# Mutations in a minibinder against a Chitinibacteraceae RNA-binding protein

The target is an RNA-binding protein from Chitinibacteraceae, or possibly one domain of it.

Target sequence: MQMMLGNLPPDTTIDDVRELLESLGVPGVSEITVSAGLGERANALVKLDEAVSSAAVSAICGQLNGHHWKGHDITASHTNLGWG

Starting binder sequence: SPAEKKEKLKLLKEAKGIMEEVVEIAEEGEGSEEAKKEIAKKIKEIKKLAKKIVESEETFKQLEAVLEDAKGASPKMADELLSFPYKMLKKAVN

Predicted structure:
């Protein structure tokens, strides 16, 4: 399962994202990729353990989406695209 | 109010204790049918307490979705899956 975080501060690091996810108790985080330095904002792709159901990912996104963090209202969405 | 917060803190401590029992049962039961039944019972108890703590129906449904995953999880994943509901309950108390 994967989750996309958007509207992150441009200097966001993998460790910053890990700390955010831990503070909210997000389970099963196995990999974090950050696209820092593209334009004014950063994005993060978060891979979650397969034990975390699609319904649970959507619930977690619901709490993350619109969360105010480091001066930004971040976005969060569940992604299922491109698994082929 | 201070009285409502004090009541919710008591409920939160009770819920945390039950979550710890779930992890212990998962570790000791090693996936047995008896352990799964007891875990499901404990998850139902956590949901009842959560309903009293969380005022937002949306947040409660979100907690429920993650709690359902904990019913069938390995001991390691049960602990991680219960972390999200716990953090959300803690936030709702404050």

All structures and changes in binding described here are computational predictions, not measurements.

## T59N, M77F and K87M

In the starting binder, the first parent, T59 on helix 3 grazes target Q63. On helix 4, M77 rests against target G28, D49 and A51, and K87 against target L24. The triple mutation is predicted to be strongly deleterious. No reliable binding mode emerges, and the loss cannot be assigned to any one mutation.

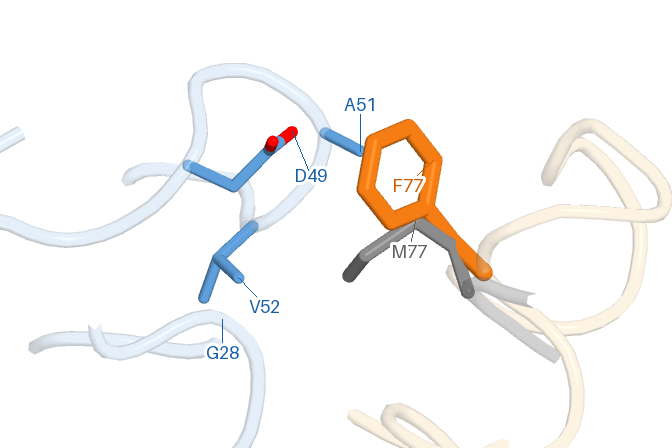
M77F overlaid on the parent's pose, with the old side chain gray, the new one orange, and target G28, D49, A51 and V52 blue. Here and below, any dashes link polar atoms that lie close in one sampled model; a bond that most other predictions lack is treated as absent in the text.

## K91R

Binder K91, near the end of helix 4, only just reaches target Q63. Predicted affinity is higher with arginine, and this variant becomes the parent. R91 hydrogen-bonds to Q63, probably helped by its longer reach, while binder F84 gains contact with target V26 and P27.

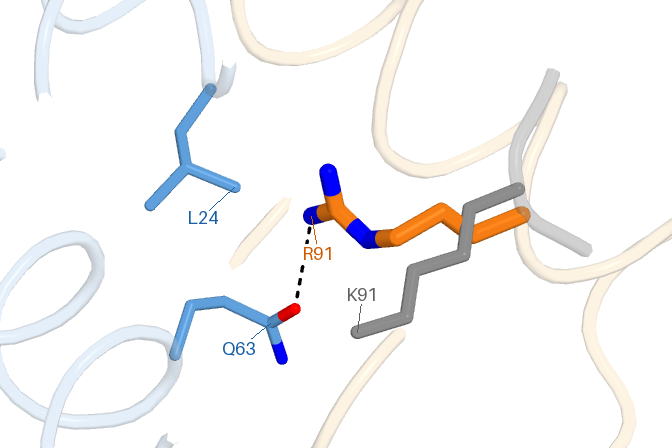
K91R beside target L24 and Q63.

## A65S

Binder A65, on helix 3, lies against target A55. Serine here is computed to be highly unfavorable. The binder can no longer be placed with confidence; a hydroxyl may be poorly suited to this nonpolar patch of the target helix.

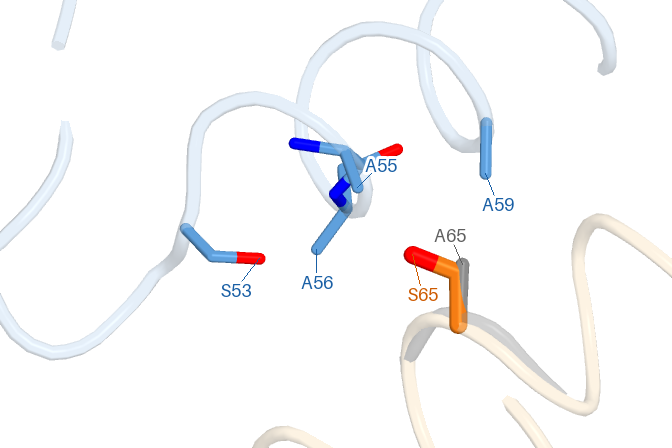
A65S overlaid on the parent's pose, with target S53, A55, A56 and A59.

## A65I

The same alanine, in contact with target A55, now becomes isoleucine. The modelled interaction gets stronger, and A65I is carried forward. I65 spans target A55, A56 and A59, suggesting that these small residues leave room for a larger hydrophobic partner. Binder T59 also gains packing and a hydrogen bond with target Q63, while F84 loses target P27.

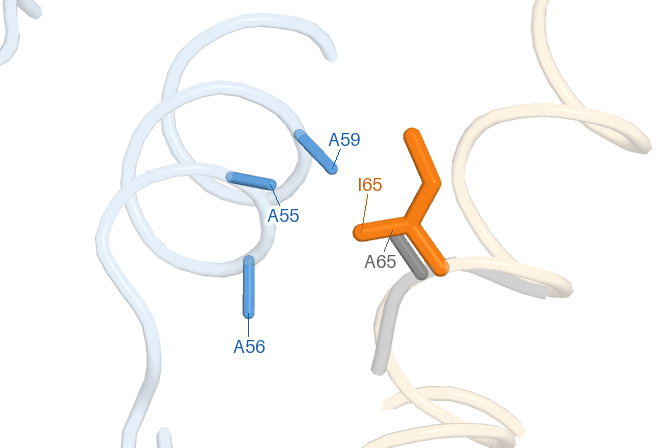
A65I facing target A55, A56 and A59.

## D69A and F84S

Binder D69, on helix 3, hydrogen-bonds to the side chain and backbone of target S53. F84, on helix 4, shares a backbone hydrogen bond with target G25 and nestles among G25, I60, Q63 and L64. The variant scores far below the parent and has no dependable pose. Losing the carboxylate, the aromatic ring or both could be responsible.

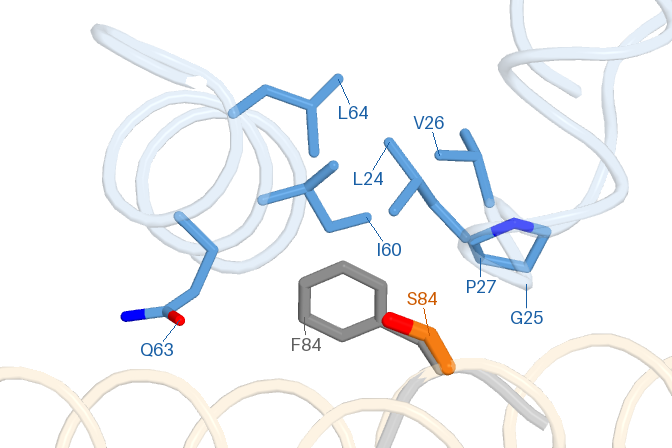
F84S overlaid on the parent's pose, near target G25, I60, Q63 and L64.

## K44N

Binder K44 sits on helix 2 and has no persistent contact with the target. Predicted affinity is lower with asparagine. N44 is equally uninvolved, and the only gain, binder Q62 packing against target Q63, does not explain the decline.

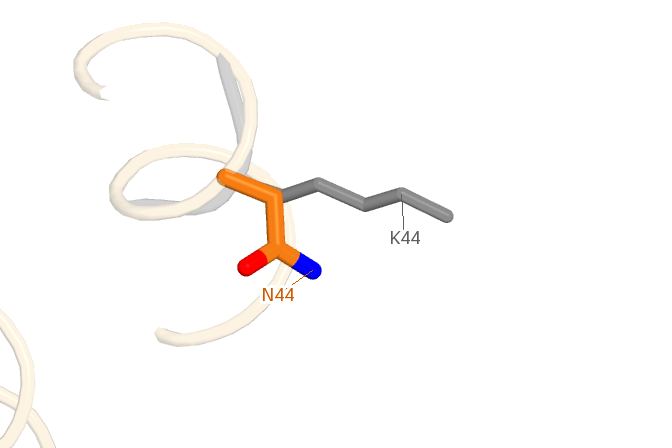
K44N, with no target residue close enough to show.

## Q62S and E80L

Binder Q62, on helix 3, touches target A59 and G62 and hydrogen-bonds to Q63. E80, on helix 4, lies against target P27 and hydrogen-bonds to the G28 backbone. Together the mutations are predicted to be strongly deleterious. S62 keeps a bond to Q63 but loses G62. L80 still meets P27, but its side chain cannot hydrogen-bond, and binder M77 also loses G28. A looser hold on this target loop may contribute.

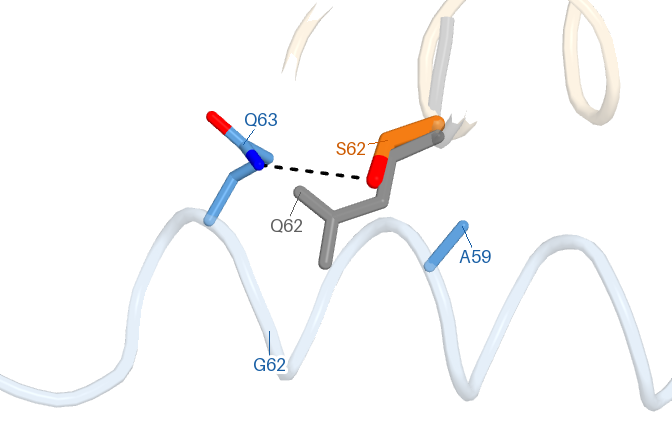
Q62S with target A59, G62 and Q63.

## L11N

Binder L11, on helix 1, makes no lasting target contact. Its replacement is predicted to be neutral, and the parent is retained. N11 also stays off the interface, consistent with this indifference.

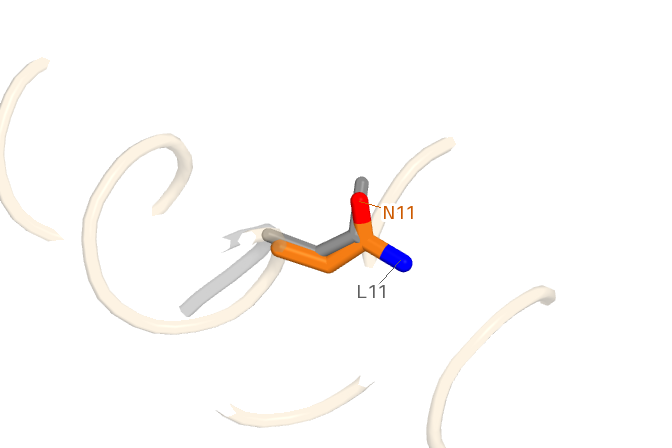
L11N, with no target residue nearby.

## Q62F

Phenylalanine replaces binder Q62, which contacts target A59 and G62 and hydrogen-bonds to Q63. The modelled interaction gets much weaker. The ring lies against the same residues but offers no hydrogen bond, and binder T59 loses its hold on Q63 too. Packing alone appears insufficient beside this target amide.

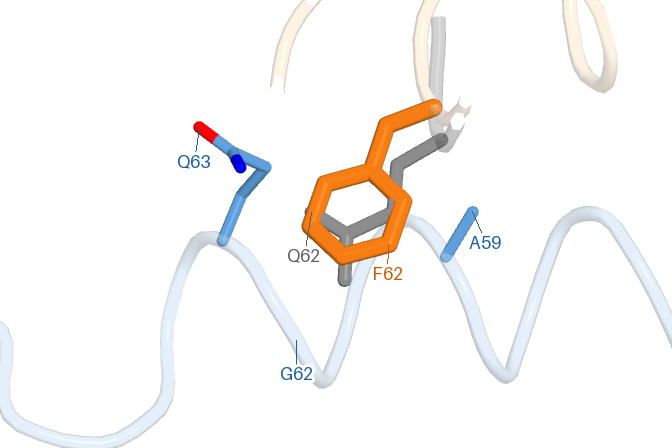
Q62F with target A59, G62 and Q63.

## E80Y and F84N

Binder E80 engages target P27 and the G28 backbone, while F84 bridges target loop residue G25 and helical residues I60, Q63 and L64. Mutating both is computed to be highly unfavorable, and no trustworthy pose is found. As with F84S, a small polar residue seems a poor substitute for the ring, although neither variant isolates position 84.

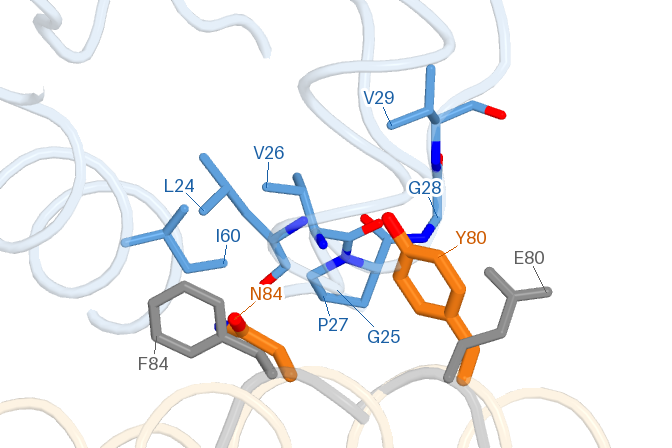
F84N and E80Y overlaid on the parent's pose, with target L24 through V29 and I60.

## K44N, Q62R and S83N

Binder K44 is off the interface, Q62 meets target A59, G62 and Q63, and S83 on helix 4 brushes target G25. The variant scores above the parent and replaces it. R62 packs along A59, G62 and Q63, keeps the Q63 hydrogen bond and adds another to the G62 backbone. N44 and N83 make no new contacts. Since K44N alone is computed to be unfavorable, arginine is a plausible source of the gain, though it is not tested separately.

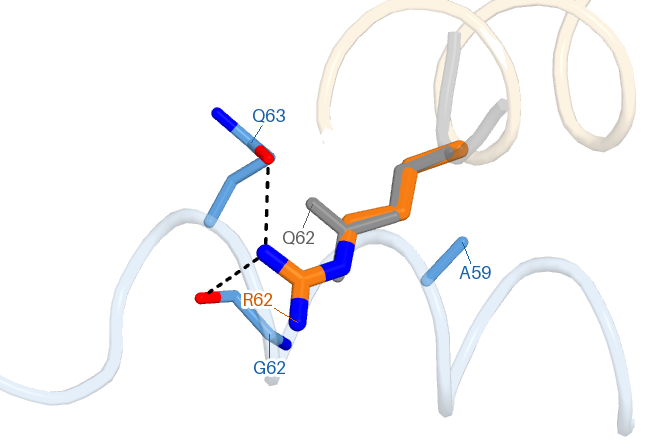
Q62R with target A59, G62 and Q63.

## R62Y and V66I

Binder R62 hydrogen-bonds to target G62 and Q63, and V66, a turn along helix 3, touches target A56. Predicted affinity is much lower for the double mutant. Y62 preserves the packing without the hydrogen bonds, and binder T59 releases Q63. I66 extends to target A59, but binder I65 loses it. The missing polar contacts may outweigh gains elsewhere, including binder F84 reaching target L24 and V26.

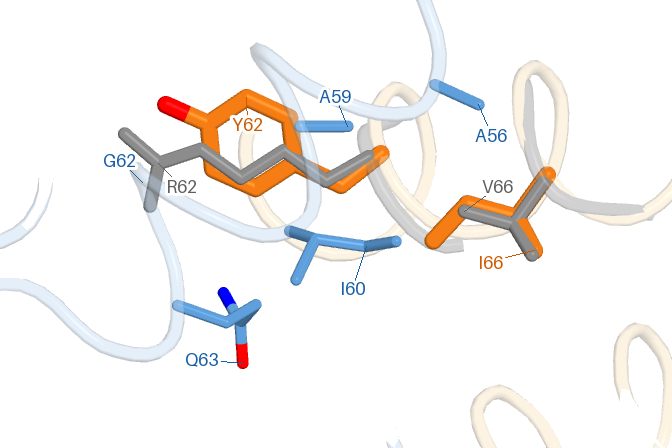
R62Y and V66I with target A56, A59, I60, G62 and Q63.

## R62Q, I65A and R91K

These mutations restore starting residues. In the parent, R62 bonds to target G62 and Q63, I65 covers target A55, A56 and A59, and R91 now only skims target L24 and H67. The reversion is predicted to be deleterious. Q62 lacks the G62 bond, A65 reaches only A55, and K91 has no stable contact. Binder T59 and F84 also lose their hydrogen bonds, so the cost may be spread over several positions.

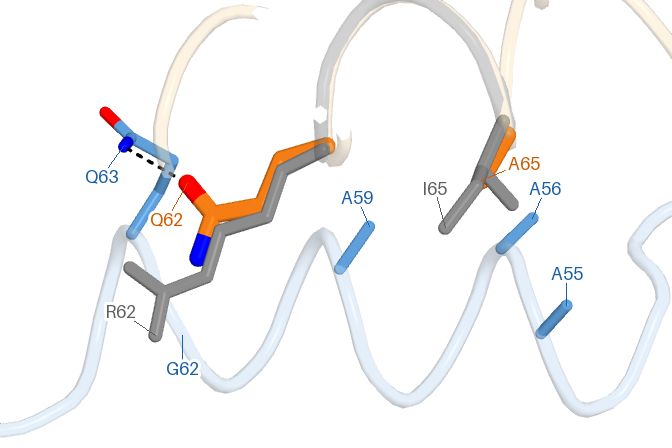
R62Q and I65A with target A55, A56, A59, G62 and Q63.

## M77A and M88V

On binder helix 4, M77 contacts target G28, D49 and A51, and M88 contacts target Q63. Shortening both is predicted to be neutral, and the parent stays. A77 and V88 make only glancing contacts, while binder L81 picks up target V52. Either the methionine packing contributes little or the new contact compensates.

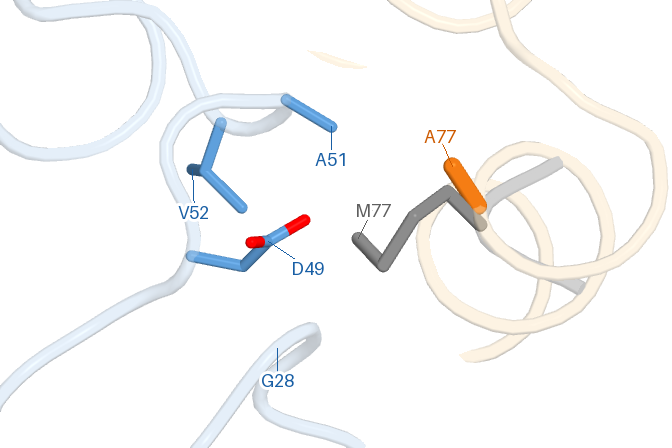
M77A beside target G28, D49, A51 and V52.

## V66L and L81R

Binder V66 sits against target A56, and L81 on helix 4 against target P27. The variant scores far below the parent. L66 spreads over target A56, A59 and I60, while R81 trades P27 for target V52. Binder I65 loses A56, and T59 loses target Q63. Crowding along helix 3 or a charge among nonpolar residues could account for the drop.

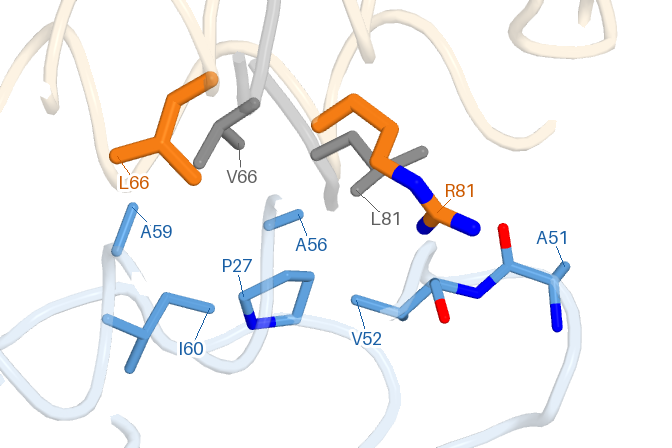
V66L and L81R with target P27, V52, A56, A59 and I60.

## E33P and P85V

Neither binder E33, on helix 2, nor P85, on helix 4, consistently contacts the target. The pair of mutations is predicted to be beneficial and joins the parent. The new residues also stay off the interface. Binder R91 gains a hydrogen bond to the target Q63 backbone, whereas V66 loses target A56, M77 loses target G28, and F84 loses its bond to target G25. These shifts do not clearly explain the gain. Removing a proline from within helix 4 may regularize it, but E33P could also contribute.

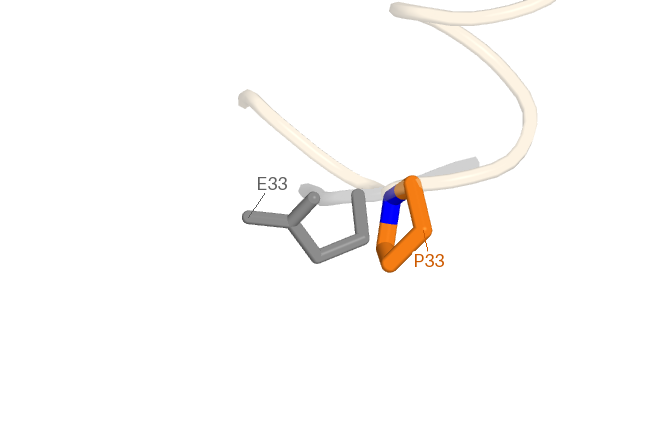
E33P, with no target residue in range.

## T59D, R62N and F84Y

Binder T59 and R62 both hydrogen-bond to target Q63, R62 also bonds to target G62, and F84 lies among target G25, P27, I60, Q63 and L64. With these mutations the modelled interaction gets much weaker. D59 hardly reaches Q63, N62 retains only target A59, and Y84 loses Q63 and L64. Binder R91 switches its hydrogen bond to target H67. This broad withdrawal from Q63 is a likely cause.

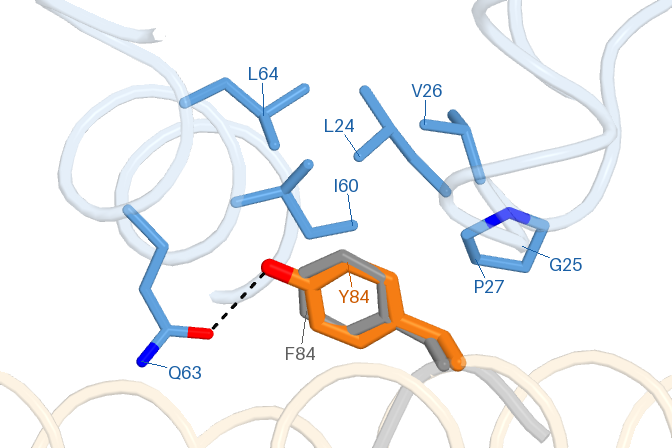
F84Y among target G25, P27, I60, Q63 and L64.

## T59Y and R62W

Aromatic residues replace binder T59, which bonds to target Q63, and R62, which bonds to target G62 and Q63. The combination is computed to be highly unfavorable. Y59 still hydrogen-bonds to Q63, but W62 only packs, and binder R91 loses its Q63 backbone bond. As with phenylalanine and tyrosine, a ring at position 62 seems unable to replace the polar contacts, although T59Y may share the cost.

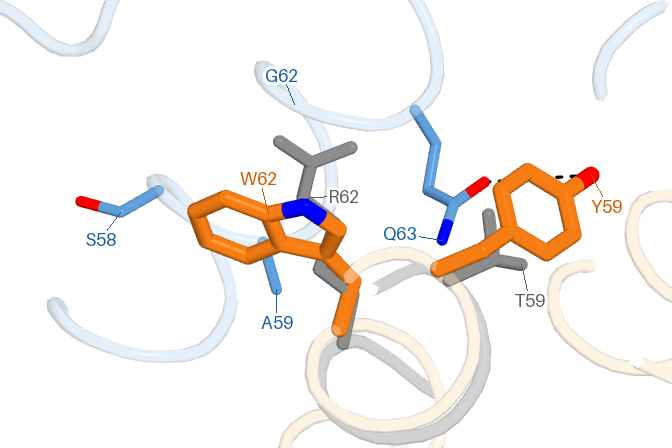
R62W and T59Y with target S58, A59, G62 and Q63.

## M77N

Binder M77 now rests against target D49 and A51. Predicted affinity is much lower with asparagine. N77 scarcely meets A51, and binder R91 exchanges its bond to target Q63 for packing against target L24. Because alanine is tolerated here alongside M88V in an earlier parent, lost packing is an incomplete explanation; an amide without a hydrogen-bond partner may carry its own penalty.

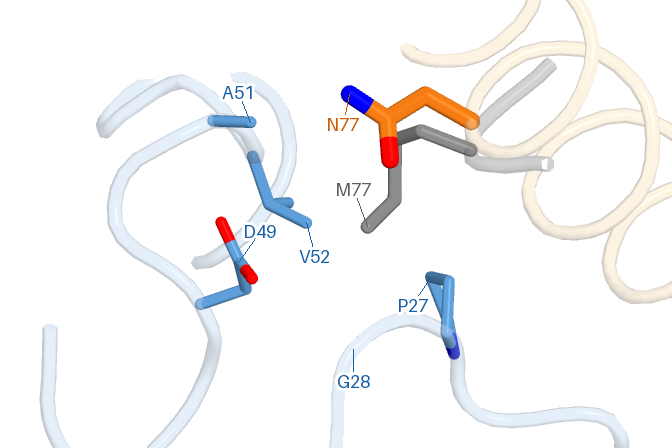
M77N near target P27, G28, D49, A51 and V52.

## Combined E33P, K44N, Q62R, A65I, S83N, P85V and K91R

The best design carries these seven mutations, scores far above the starting binder and has a confidently predicted interface.

Final binder sequence: SPAEKKEKLKLLKEAKGIMEEVVEIAEEGEGSPEAKKEIAKKINEIKKLAKKIVESEETFKRLEIVLEDAKGASPKMADELLNFVYKMLKRAVN

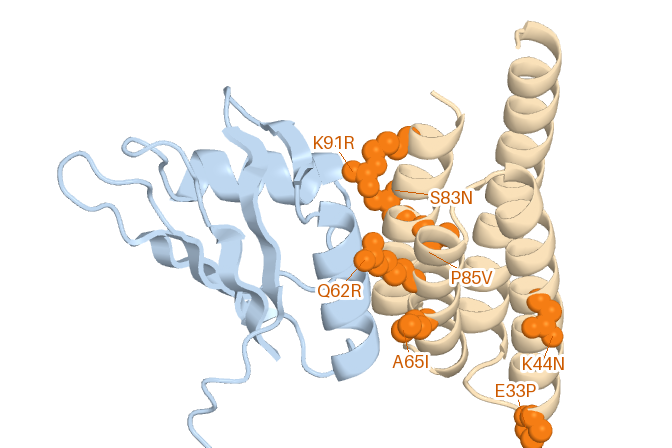
The final complex, with the target pale blue, the binder pale orange and side chains that differ from the start as orange spheres.

## What the predictions favor

Binder helices 3 and 4 carry the interface. The predictions favor surrounding target Q63 with hydrogen-bonding partners: binder T59, R91 and R62, the last also reaching the target G62 backbone. They favor a larger hydrophobic side chain, isoleucine, at binder position 65, over target A55, A56 and A59.

The best design also keeps F84 between the target's loop and helix, L81 against target P27, and the carboxylates D69 and E80 bonded to target S53 and G28, respectively. Every variant altering these residues has much lower predicted affinity, although each carries more than one mutation.

The predictions disfavor aromatic residues at binder position 62, and polar replacements such as serine at 65 or asparagine at 77. Enlarging V66 adds contacts but brings no predicted benefit in the combinations tried. Positions away from the target can shift predicted affinity in either direction, so they also merit testing.